# Fitting an antibody to tungsten formylmethanofuran dehydrogenase

A methionine, with its long, flexible, sulfur-containing side chain, sits on a helix in the middle of this binding site, with cysteine-rich loops nearby. The target is tungsten formylmethanofuran dehydrogenase from Bacillaceae, possibly just one domain of it, and the binder is an antibody Fv. All structures and changes in binding described here are computed, and none has been measured in an experiment.

Target sequence: MRAFIVVNDDLCKGCEICVATCPTDTLSIAKEPNKKGYYPAIQHAPDQCTGCRQCALMCPEVAIKVIVEK

Starting design: VH: QVQLQESGPGLVKPSETLSLTCTVSGGSISRQFWSWIRQPPGKGLEWIGYIFSKEYTRYNPSLKSRVTISVDTAKNQFSLNLNSVTAADTAVYYCARYGKGNPNSDYYYGTFDVWGQGTPVTVSS VL: DIVMTQSPLSLPVTPGEPASMSCRSSQSLLELPGDLLLDWYLQKPGQSPQLLIYLTSNRASGVSDRFSGSGSGTNFTLKISRVEAEDVGVYYCMQLYLGQFTFGPGTKVDIK

Computed backbone of the complex, before any changes:
């Protein structure tokens, strides 16, 4: 099983909830802002993603999609 | 060990604002999910909302127009304000932490792992 | 929004006998086999709720192995292999969905 996330750059406001929630610390904040001036979440270490979905479930902007490949 | 204690008035008049405070001891309030949950007499648990990082809040949609949750980091406290109360808001109010789980376990799943004792609030004329 | 139901709402029990209760969610979160996003809480008389089971089947620290959880999708079960007097209280299931926490109405367990 491989898992990773996709962040909707247009929705993310950089609240860092997903960074705080990730059990294996795979998420961080981008160094460059999006078009709205927010620094969105990125997954810097997707190989450590467990597919647990906690980040997506807690995201207030519903900006995170969890992808799991069989 | 993190411990939580609710405080505030036990009696509130209808149409007024219910204000409660939760004091956090044995740990820092920073960057945690601090929640309020209530239980009307003889009824089940109802999640009210949480706050993360002083400014990020999420509220139960049935209550969100009347609810504010805030943090005072200097006092290591978080608070609930519920506006325009009615008799339907009579309940025991709990503060709780939605925690990340034990880092020494095989599992880092969040749960409501620490609860206060609960404080009864009656809304009556 | 998720609607949670529990059955039965009242469960009279005899010490030494098994007991079983169920929880149903109006919404499945699963896109993966075995992904089981449901917690159980026990509220003993006069006490705050405490975590009993997380992720359907995992016992919280200090919880007796008399308790077991199972289920998937929208249907979940909590079993007590041998009821003891200290098991009296209200059992709540709970799910997190889209940042919202929803508790079931509770199953009240009492000694007959």
């Amino acid at each position: 099983m491989r898992a990773f996330i996709v962040v909707n750059d247009d929705l993310c406001k950089g609240c860092e909830i997903c960074v705080a929630t990730c059990p294996t610390d795979t998420l961080s904040i981008a160094k460059e802002p999006n078009k709205k001036g927010y620094y969105p979440a990125i997954q810097h270490a997707p190989d450590q993603c467990t597919g647990c979905r906690q980040c997506a479930l807690m995201c207030p902007e519903v900006a995170i999609k969890v992808i799991v490949e069989k | 060990q993190v411990q939580l204690q609710e405080s505030g008035p036990g009696l509130v008049k209808p149409s007024e604002t219910l204000s409660l405070t939760c004091t956090v001891s044995g740990g820092s309030i920073s960057r945690q999910f601090w929640s309020w949950i209530r239980q009307p007499p003889g009824k089940g648990l109802e999640w009210i909302g949480y706050i993360f990082s002083k400014e990020y809040t999420r509220y139960n949609p049935s209550l969100k127009s009347r609810v504010t949750i805030s943090v005072d980091t200097a006092k290591n406290q978080f608070s609930l304000n519920l506006n325009s109360v009615t008799a339907a808001d009579t309940a025991v109010y709990y503060c709780a932490r939605y925690g990340k789980g034990n880092p020494n376990s095989d599992y880092y799943y969040g749960t409501f792992d620490v609860w206060g004792q609960g404080t009864p609030v009656t809304v009556s004329s | 929004d998720i609607v949670m139901t529990q059955s039965p709402l009242s469960l009279p029990v005899t010490p030494g006998e098994p007991a079983s209760m169920s929880c149903r969610s109006s919404q499945s979160l699963l896109e993966l086999p075995g992904d089981l996003l449901l917690d159980w809480y026990l509220q003993k008389p006069g006490q705050s709720p405490q975590l009993l089971i997380y992720l359907t089947s995992n016992r919280a620290s200090g919880v007796s192995d008399r308790f077991s959880g199972s289920g998937s999708g929208t249907n979940f079960t909590l079993k007590i292999s041998r009821v003891e007097a200290e098991d009296v209280g209200v059992y709540y299931c709970m799910q997190l969905y889209l940042g919202q926490f929803t508790f079931g109405p509770g199953t009240k367990v009492d000694i007959k």

Antibody residues carry H: for the heavy chain or L: for the light chain, and target residues have no prefix. Numbering is sequential along each chain and does not follow an antibody scheme.

That methionine is M58, and in the starting model H:F33, H:Y50 and L:L96 gather around it. H:F33 also touches I17, H:F52 covers E16, I17 and A20, and H:Y56 reaches C15, I17 and P60. Salt bridges join H:R31 to E16 and H:K100 to D25, and H:K100 also hydrogen-bonds to the backbone of C22. On the light chain, L:L32 rests against R53, while L:G99 makes a backbone-to-backbone hydrogen bond with L57.

Each round makes one mutation in the running best and is judged against it.

## Round 1: H:G110T

What happens when a glycine in CDR-H3 becomes threonine?

Result: The mutation is predicted to stabilize the complex by a wide margin and becomes the running best.

The glycine only grazes Q54. Threonine hydrogen-bonds to the backbone of T21, and its own backbone bonds to Q54. H:Y56 loses I17, but the light chain engages further: L:L37 meets L57, L:L98 forms a backbone bond with L57, and L:F101 reaches M58. A compact side chain may fill space that glycine leaves empty and steady the loop.

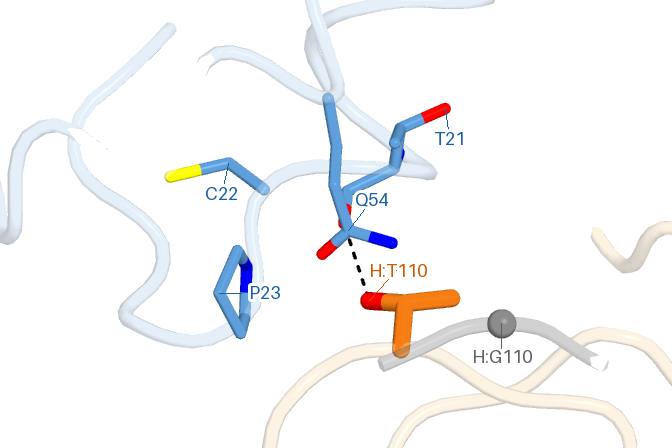
H:G110T beside target T21, C22, P23 and Q54, with the old side chain in gray, the new one in orange and target residues in blue. Throughout, dashed lines are the polar contacts of just the one model drawn; the description keeps to bonds found in a majority of the models.

## Round 2: H:R58V

How does valine compare with arginine in CDR-H2?

Result: H:R58V is predicted to destabilize the complex and is dropped.

The arginine brushes P60 at the rim of the site, and the shorter valine makes no lasting contact with the target. So faint a contact explains little of the outcome.

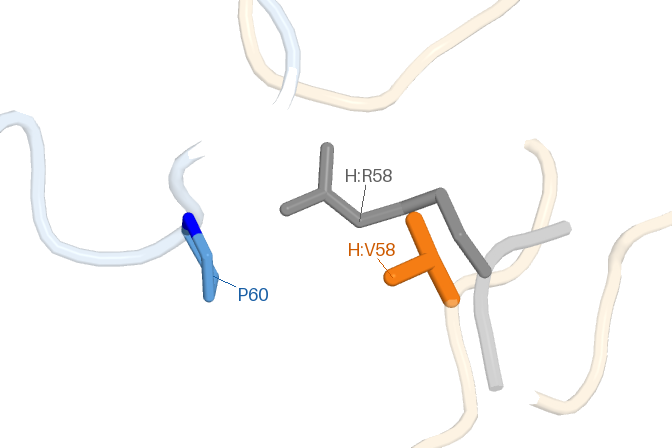
H:R58V shown with target P60.

## Round 3: L:G34V

What does a branched side chain do in place of a CDR-L1 glycine?

Result: Predicted stability is about the same, so the running best stands.

Glycine's slight contact with R53 disappears, and valine finds no regular partner. Its neighbours gain contacts, L:L32 with L57 and L:P33 with R53, which suggests the loop can rearrange with little net effect.

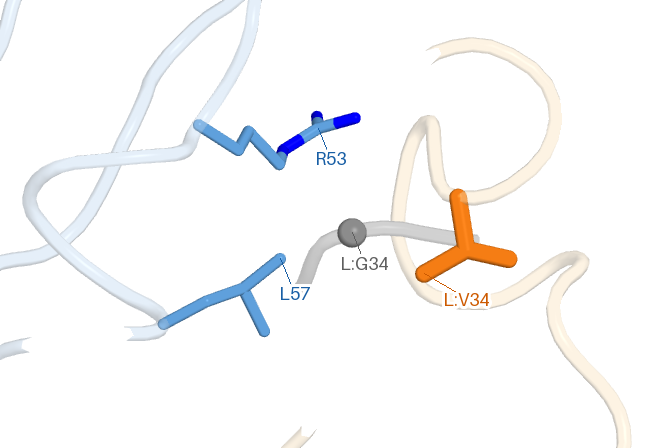
L:G34V shown with target R53 and L57.

## Round 4: H:R58A

What if the CDR-H2 arginine becomes alanine?

Result: The modelled complex is neither stabilized nor destabilized to any real extent, and the arginine stays.

Alanine also loses the light touch on P60, while H:Y109 gains contact with P23 and a hydrogen bond to T50. Since both replacements give up P60 and the positive charge, neither loss alone accounts for round 2. Valine's branched shape may suit this spot less well.

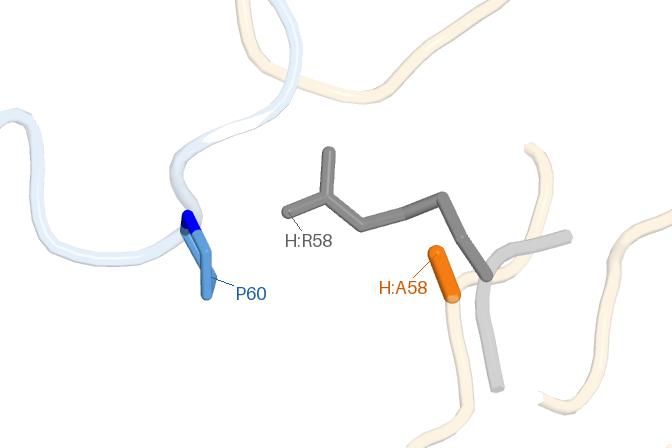
H:R58A shown with target P60.

## Round 5: H:K100G

How does the design respond when a CDR-H3 lysine becomes glycine?

Result: This change is predicted to destabilize the complex, so it is not kept.

Lysine hydrogen-bonds to the backbone of C22, lies along P23 and pairs with the acidic D25. Glycine does none of this, and a new contact between H:Y108 and T24 apparently cannot compensate. This target loop seems to suit a long side chain with a charged tip.

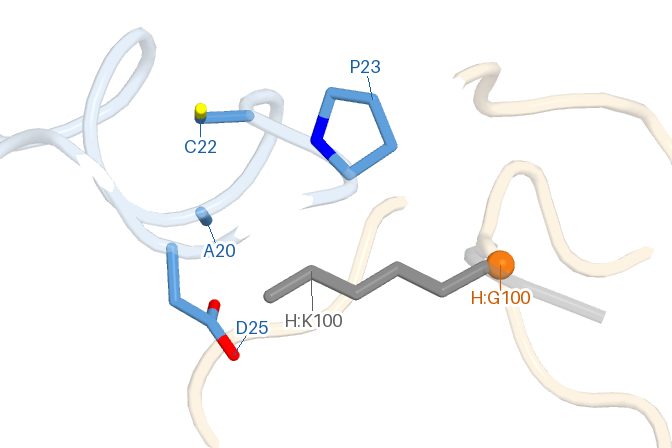
H:K100G shown with target A20, C22, P23 and D25.

## Round 6: L:G99R

What follows from putting arginine at a CDR-L3 glycine?

Result: There is little change in predicted stability, and the running best is unaltered.

The backbone bond to L57 survives, and arginine adds contacts with M58 and P60. H:Y56 regains I17, but L:L98 loses its backbone bond to L57. The gains and the loss may roughly cancel.

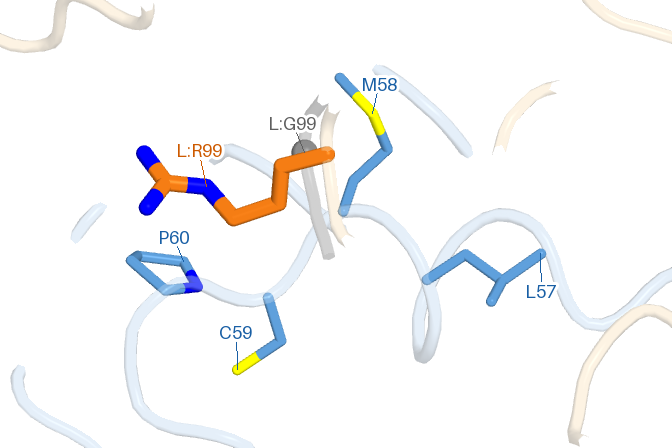
L:G99R shown with target L57, M58, C59 and P60.

## Round 7: H:Y109E

How does glutamate fare in place of a CDR-H3 tyrosine?

Result: The swap is predicted to destabilize the complex, and tyrosine is retained.

The tyrosine lies against C52 and Q54. Glutamate instead touches P23 and hydrogen-bonds to Q54. Elsewhere, H:Y56 recovers I17 and L:L96 lets go of L57. The new bond probably fails to repay the loss of a broad aromatic surface and the cost of drawing a charge away from water.

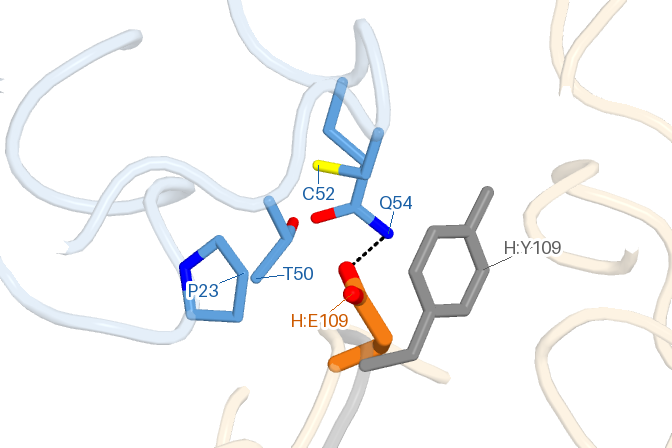
H:Y109E shown with target P23, T50, C52 and Q54.

## Round 8: L:G99L

What does leucine do at the CDR-L3 glycine?

Result: A large destabilization of the complex is predicted, and the mutation is discarded.

Glycine makes a backbone bond with L57, but the leucine variant cannot be placed reliably on the target, so its contacts are unknown. Size alone is an unlikely cause, because arginine is tolerated. Leucine branches closer to the backbone and may be harder to accommodate.

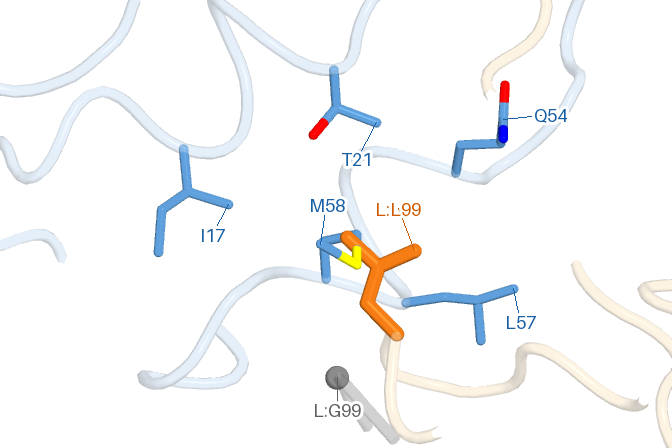
L:G99L laid onto the earlier design's pose, with target I17, T21, Q54, L57 and M58.

## Round 9: H:T110L

How does leucine compare with the CDR-H3 threonine?

Result: The two are about level in predicted stability, and threonine remains.

Leucine trades the hydrogen bond to T21 for nonpolar contact with it and keeps the backbone bond to Q54. H:Y109 gains P23 and L:L98 gains V62. Meanwhile H:Y98 loses its bond to Q54, H:K100 its salt bridge to D25, and L:F101 its contact with M58. Threonine's hydroxyl therefore looks replaceable, and filling the space may matter more.

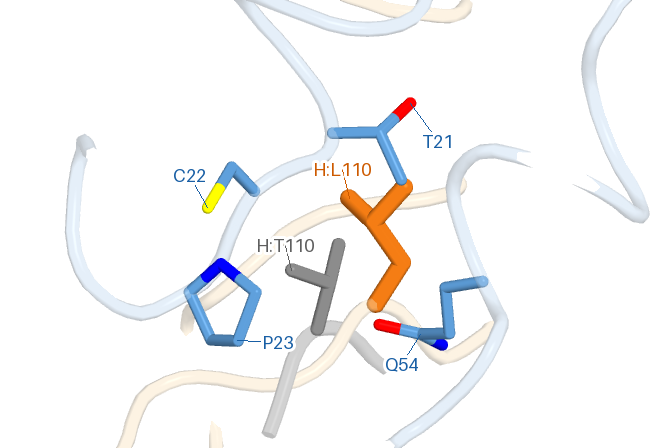
H:T110L shown with target T21, C22, P23 and Q54.

## Round 10: L:D35S

What is the effect of exchanging a CDR-L1 aspartate for serine?

Result: Computed stability hardly moves, so the exchange is not adopted.

Neither residue holds a consistent contact with the target, which probably explains the indifference to charge. The other difference lies in the heavy chain, where H:Y109 shifts from Q54 to P23.

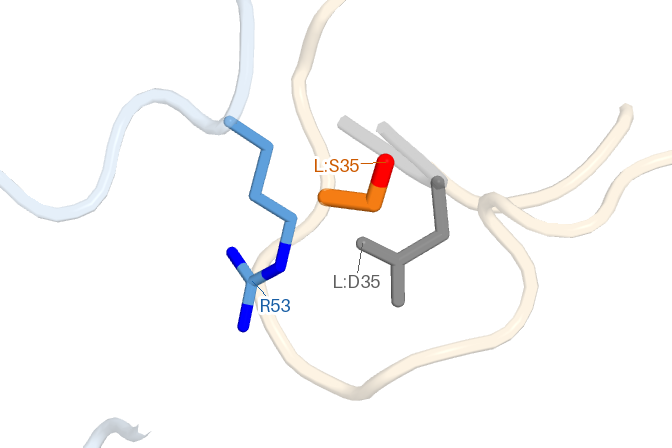
L:D35S shown with target R53.

## Round 11: L:Y97W

What happens when a CDR-L3 tyrosine grows into tryptophan?

Result: The complex is predicted to be about as stable as before, and the running best holds.

Both rings rest against L57, and H:Y109 picks up P23. Tyrosine may already cover as much of L57 as this position can reach.

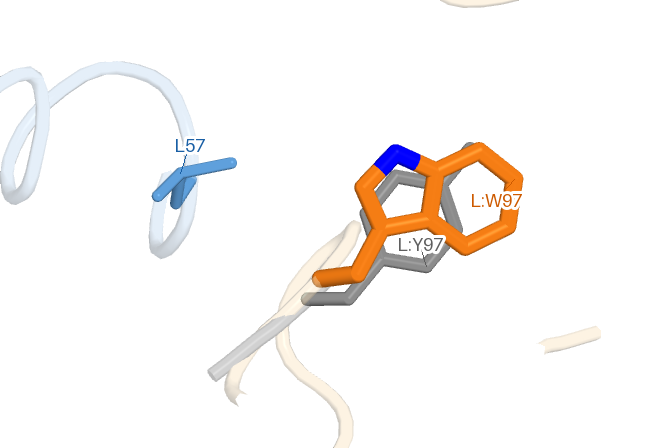
L:Y97W shown with target L57.

## Round 12: H:K100I

How does isoleucine behave in place of the CDR-H3 lysine?

Result: H:K100I is predicted to destabilize the complex severely and is set aside.

The variant has no dependable binding pose to inspect. Like glycine, isoleucine cannot reproduce lysine's polar bonds to C22 and D25, and its branched, nonpolar bulk may add a poor fit. The salt bridge is unlikely to be the whole story, since it lapses in round 9 at little apparent cost.

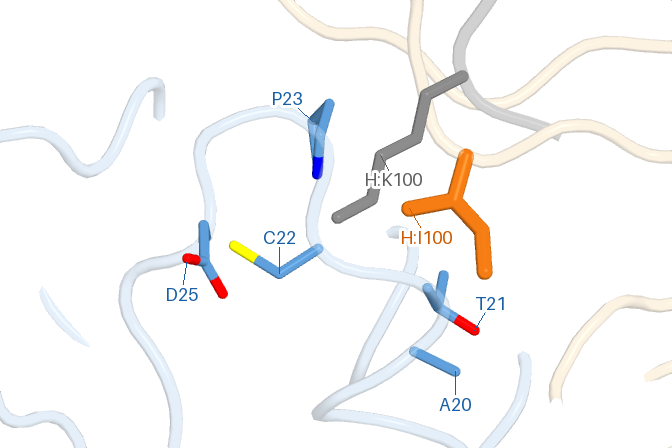
H:K100I shown with target A20, T21, C22, P23 and D25.

## Round 13: H:F33I

What comes of replacing a CDR-H1 phenylalanine with isoleucine?

Result: The replacement is predicted to stabilize the complex greatly. It joins H:G110T in the running best.

Phenylalanine touches I17, A20 and M58, whereas isoleucine keeps A20 and M58 and gives up I17. The contacts alone do not explain the gain. One possibility is that a smaller hydrophobic side chain fits more comfortably between these helical residues than a rigid ring.

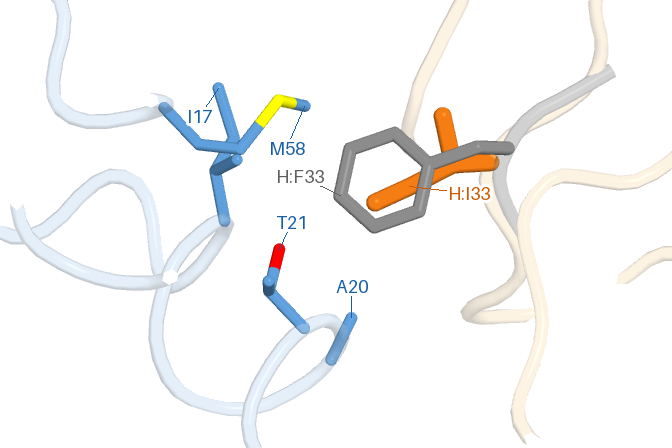
H:F33I shown with target I17, A20, T21 and M58.

## Round 14: H:Y56W

How does tryptophan compare with this CDR-H2 tyrosine?

Result: No meaningful shift in stability is predicted, so tyrosine stays.

Tyrosine touches C15 and I17, and tryptophan keeps only C15. The I17 contact has come and gone in other rounds without tracking the outcome, so it probably contributes little.

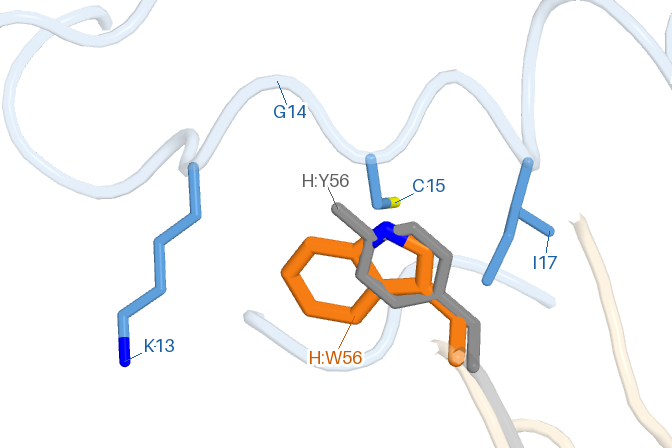
H:Y56W shown with target K13, G14, C15 and I17.

## Round 15: H:T110Q

What does glutamine do at the CDR-H3 threonine?

Result: The prediction is a strongly destabilized complex, and threonine keeps its place.

Glutamine preserves the bonds to T21 and Q54, adds one to the backbone of A20, and presses against T21 and Q54. H:Y98, however, loses contact with M58. Since leucine is tolerated on the earlier running best, bulk alone is a weak explanation. A long polar side chain may be costly to bury here, or may nudge H:Y98 aside.

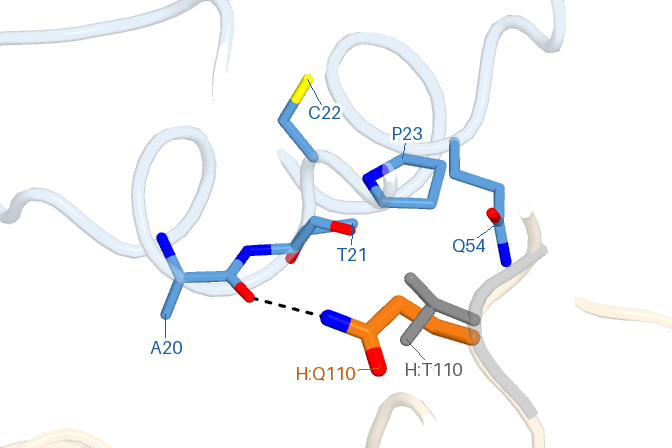
H:T110Q shown with target A20, T21, C22, P23 and Q54.

## Round 16: L:D35S

How does the CDR-L1 serine behave now that H:F33I is present?

Result: Predicted stability is again essentially unchanged, and the aspartate is kept.

Both aspartate and serine skim R53, and L:Y97 gains contact with L57. Although the aspartate sits near a positive charge, it forms no salt bridge for serine to lose.

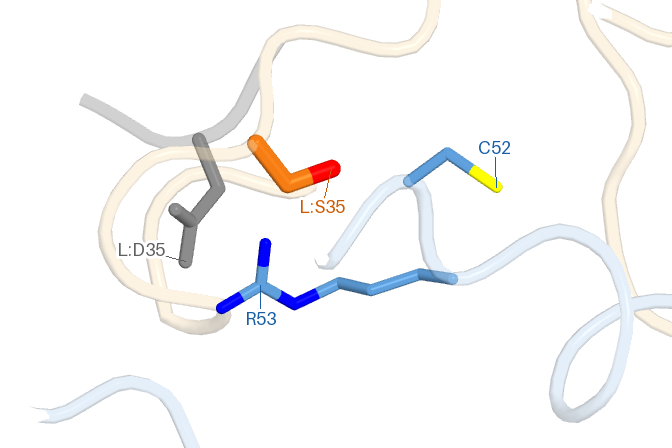
L:D35S shown with target C52 and R53.

## Round 17: L:L55P

What happens when a CDR-L2 leucine becomes proline?

Result: Proline is predicted to destabilize the complex and is not carried forward.

Leucine makes only glancing contact with C52, and proline has no stable contact at all. That small loss hardly explains the result. Proline restricts the backbone and lacks an amide hydrogen, so it may distort the loop.

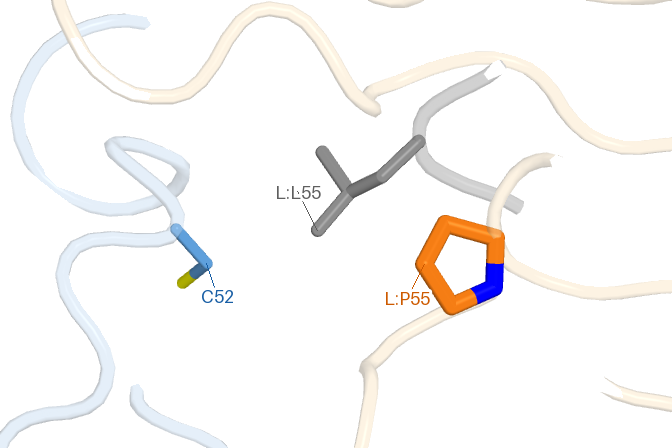
L:L55P shown with target C52.

## Round 18: L:D35Y

What does tyrosine do in place of the CDR-L1 aspartate?

Result: The modelled complex is about equally stable, leaving the running best as it is.

A faint contact with R53 gives way to an equally faint one with L57. Acidic, small polar and aromatic residues all perform alike here, as expected of a position at the fringe of the interface.

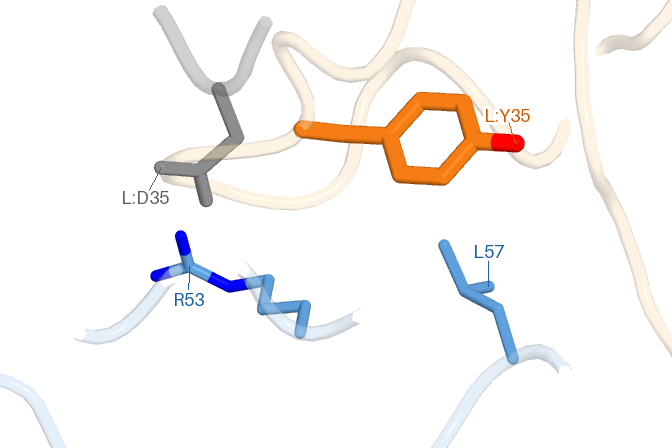
L:D35Y shown with target R53 and L57.

## The final design

The best design overall is H:G110T + H:F33I. It is predicted to form a far more stable complex than the starting antibody, and its interface is modelled with confidence.

Final design: VH: QVQLQESGPGLVKPSETLSLTCTVSGGSISRQIWSWIRQPPGKGLEWIGYIFSKEYTRYNPSLKSRVTISVDTAKNQFSLNLNSVTAADTAVYYCARYGKGNPNSDYYYTTFDVWGQGTPVTVSS VL: DIVMTQSPLSLPVTPGEPASMSCRSSQSLLELPGDLLLDWYLQKPGQSPQLLIYLTSNRASGVSDRFSGSGSGTNFTLKISRVEAEDVGVYYCMQLYLGQFTFGPGTKVDIK

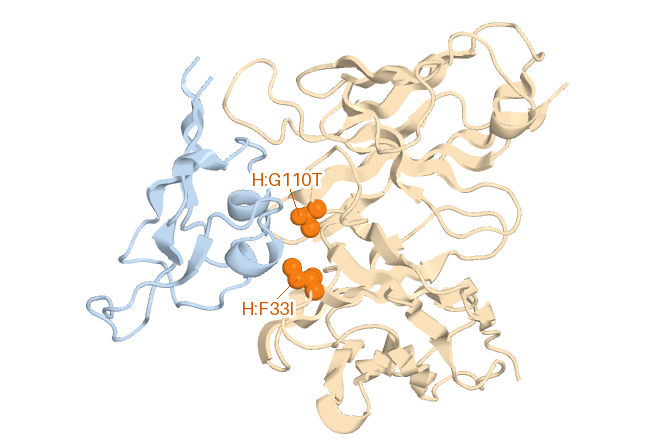
The whole final complex, with the target in pale blue, the binder in pale orange and the side chains that differ from the start as orange spheres.

## What this target wants from a binder

The predictions favor a close hydrophobic fit around M58 and L57. In the final model, H:I33, H:Y50, H:Y98, L:L96 and L:F101 surround M58, while L:L37 and L:L96 contact L57 and the backbones of L:L98 and L:G99 bond to it. H:F52 and H:Y56 cover the I17 side, and H:R31 pairs with E16. Many of these residues are never mutated, so their individual importance is untested.

Among the tested positions, the predictions favor isoleucine over phenylalanine at H:33, facing A20 and M58. At H:110, between T21 and Q54, they favor threonine, with leucine comparable in the one background tried. They also favor keeping the long, positive lysine at H:100 beside C22, P23 and D25, and the aromatic tyrosine at H:109 against Q54.

The changes to avoid, on the same computed evidence, are glutamine at H:110, isoleucine or glycine at H:100, glutamate at H:109, leucine at L:99, proline at L:55 and valine at H:58. The substitutions tried at L:34, L:35, L:97 and H:56 make little difference. Across this site, the fit of a side chain appears to matter more than how many contacts it adds.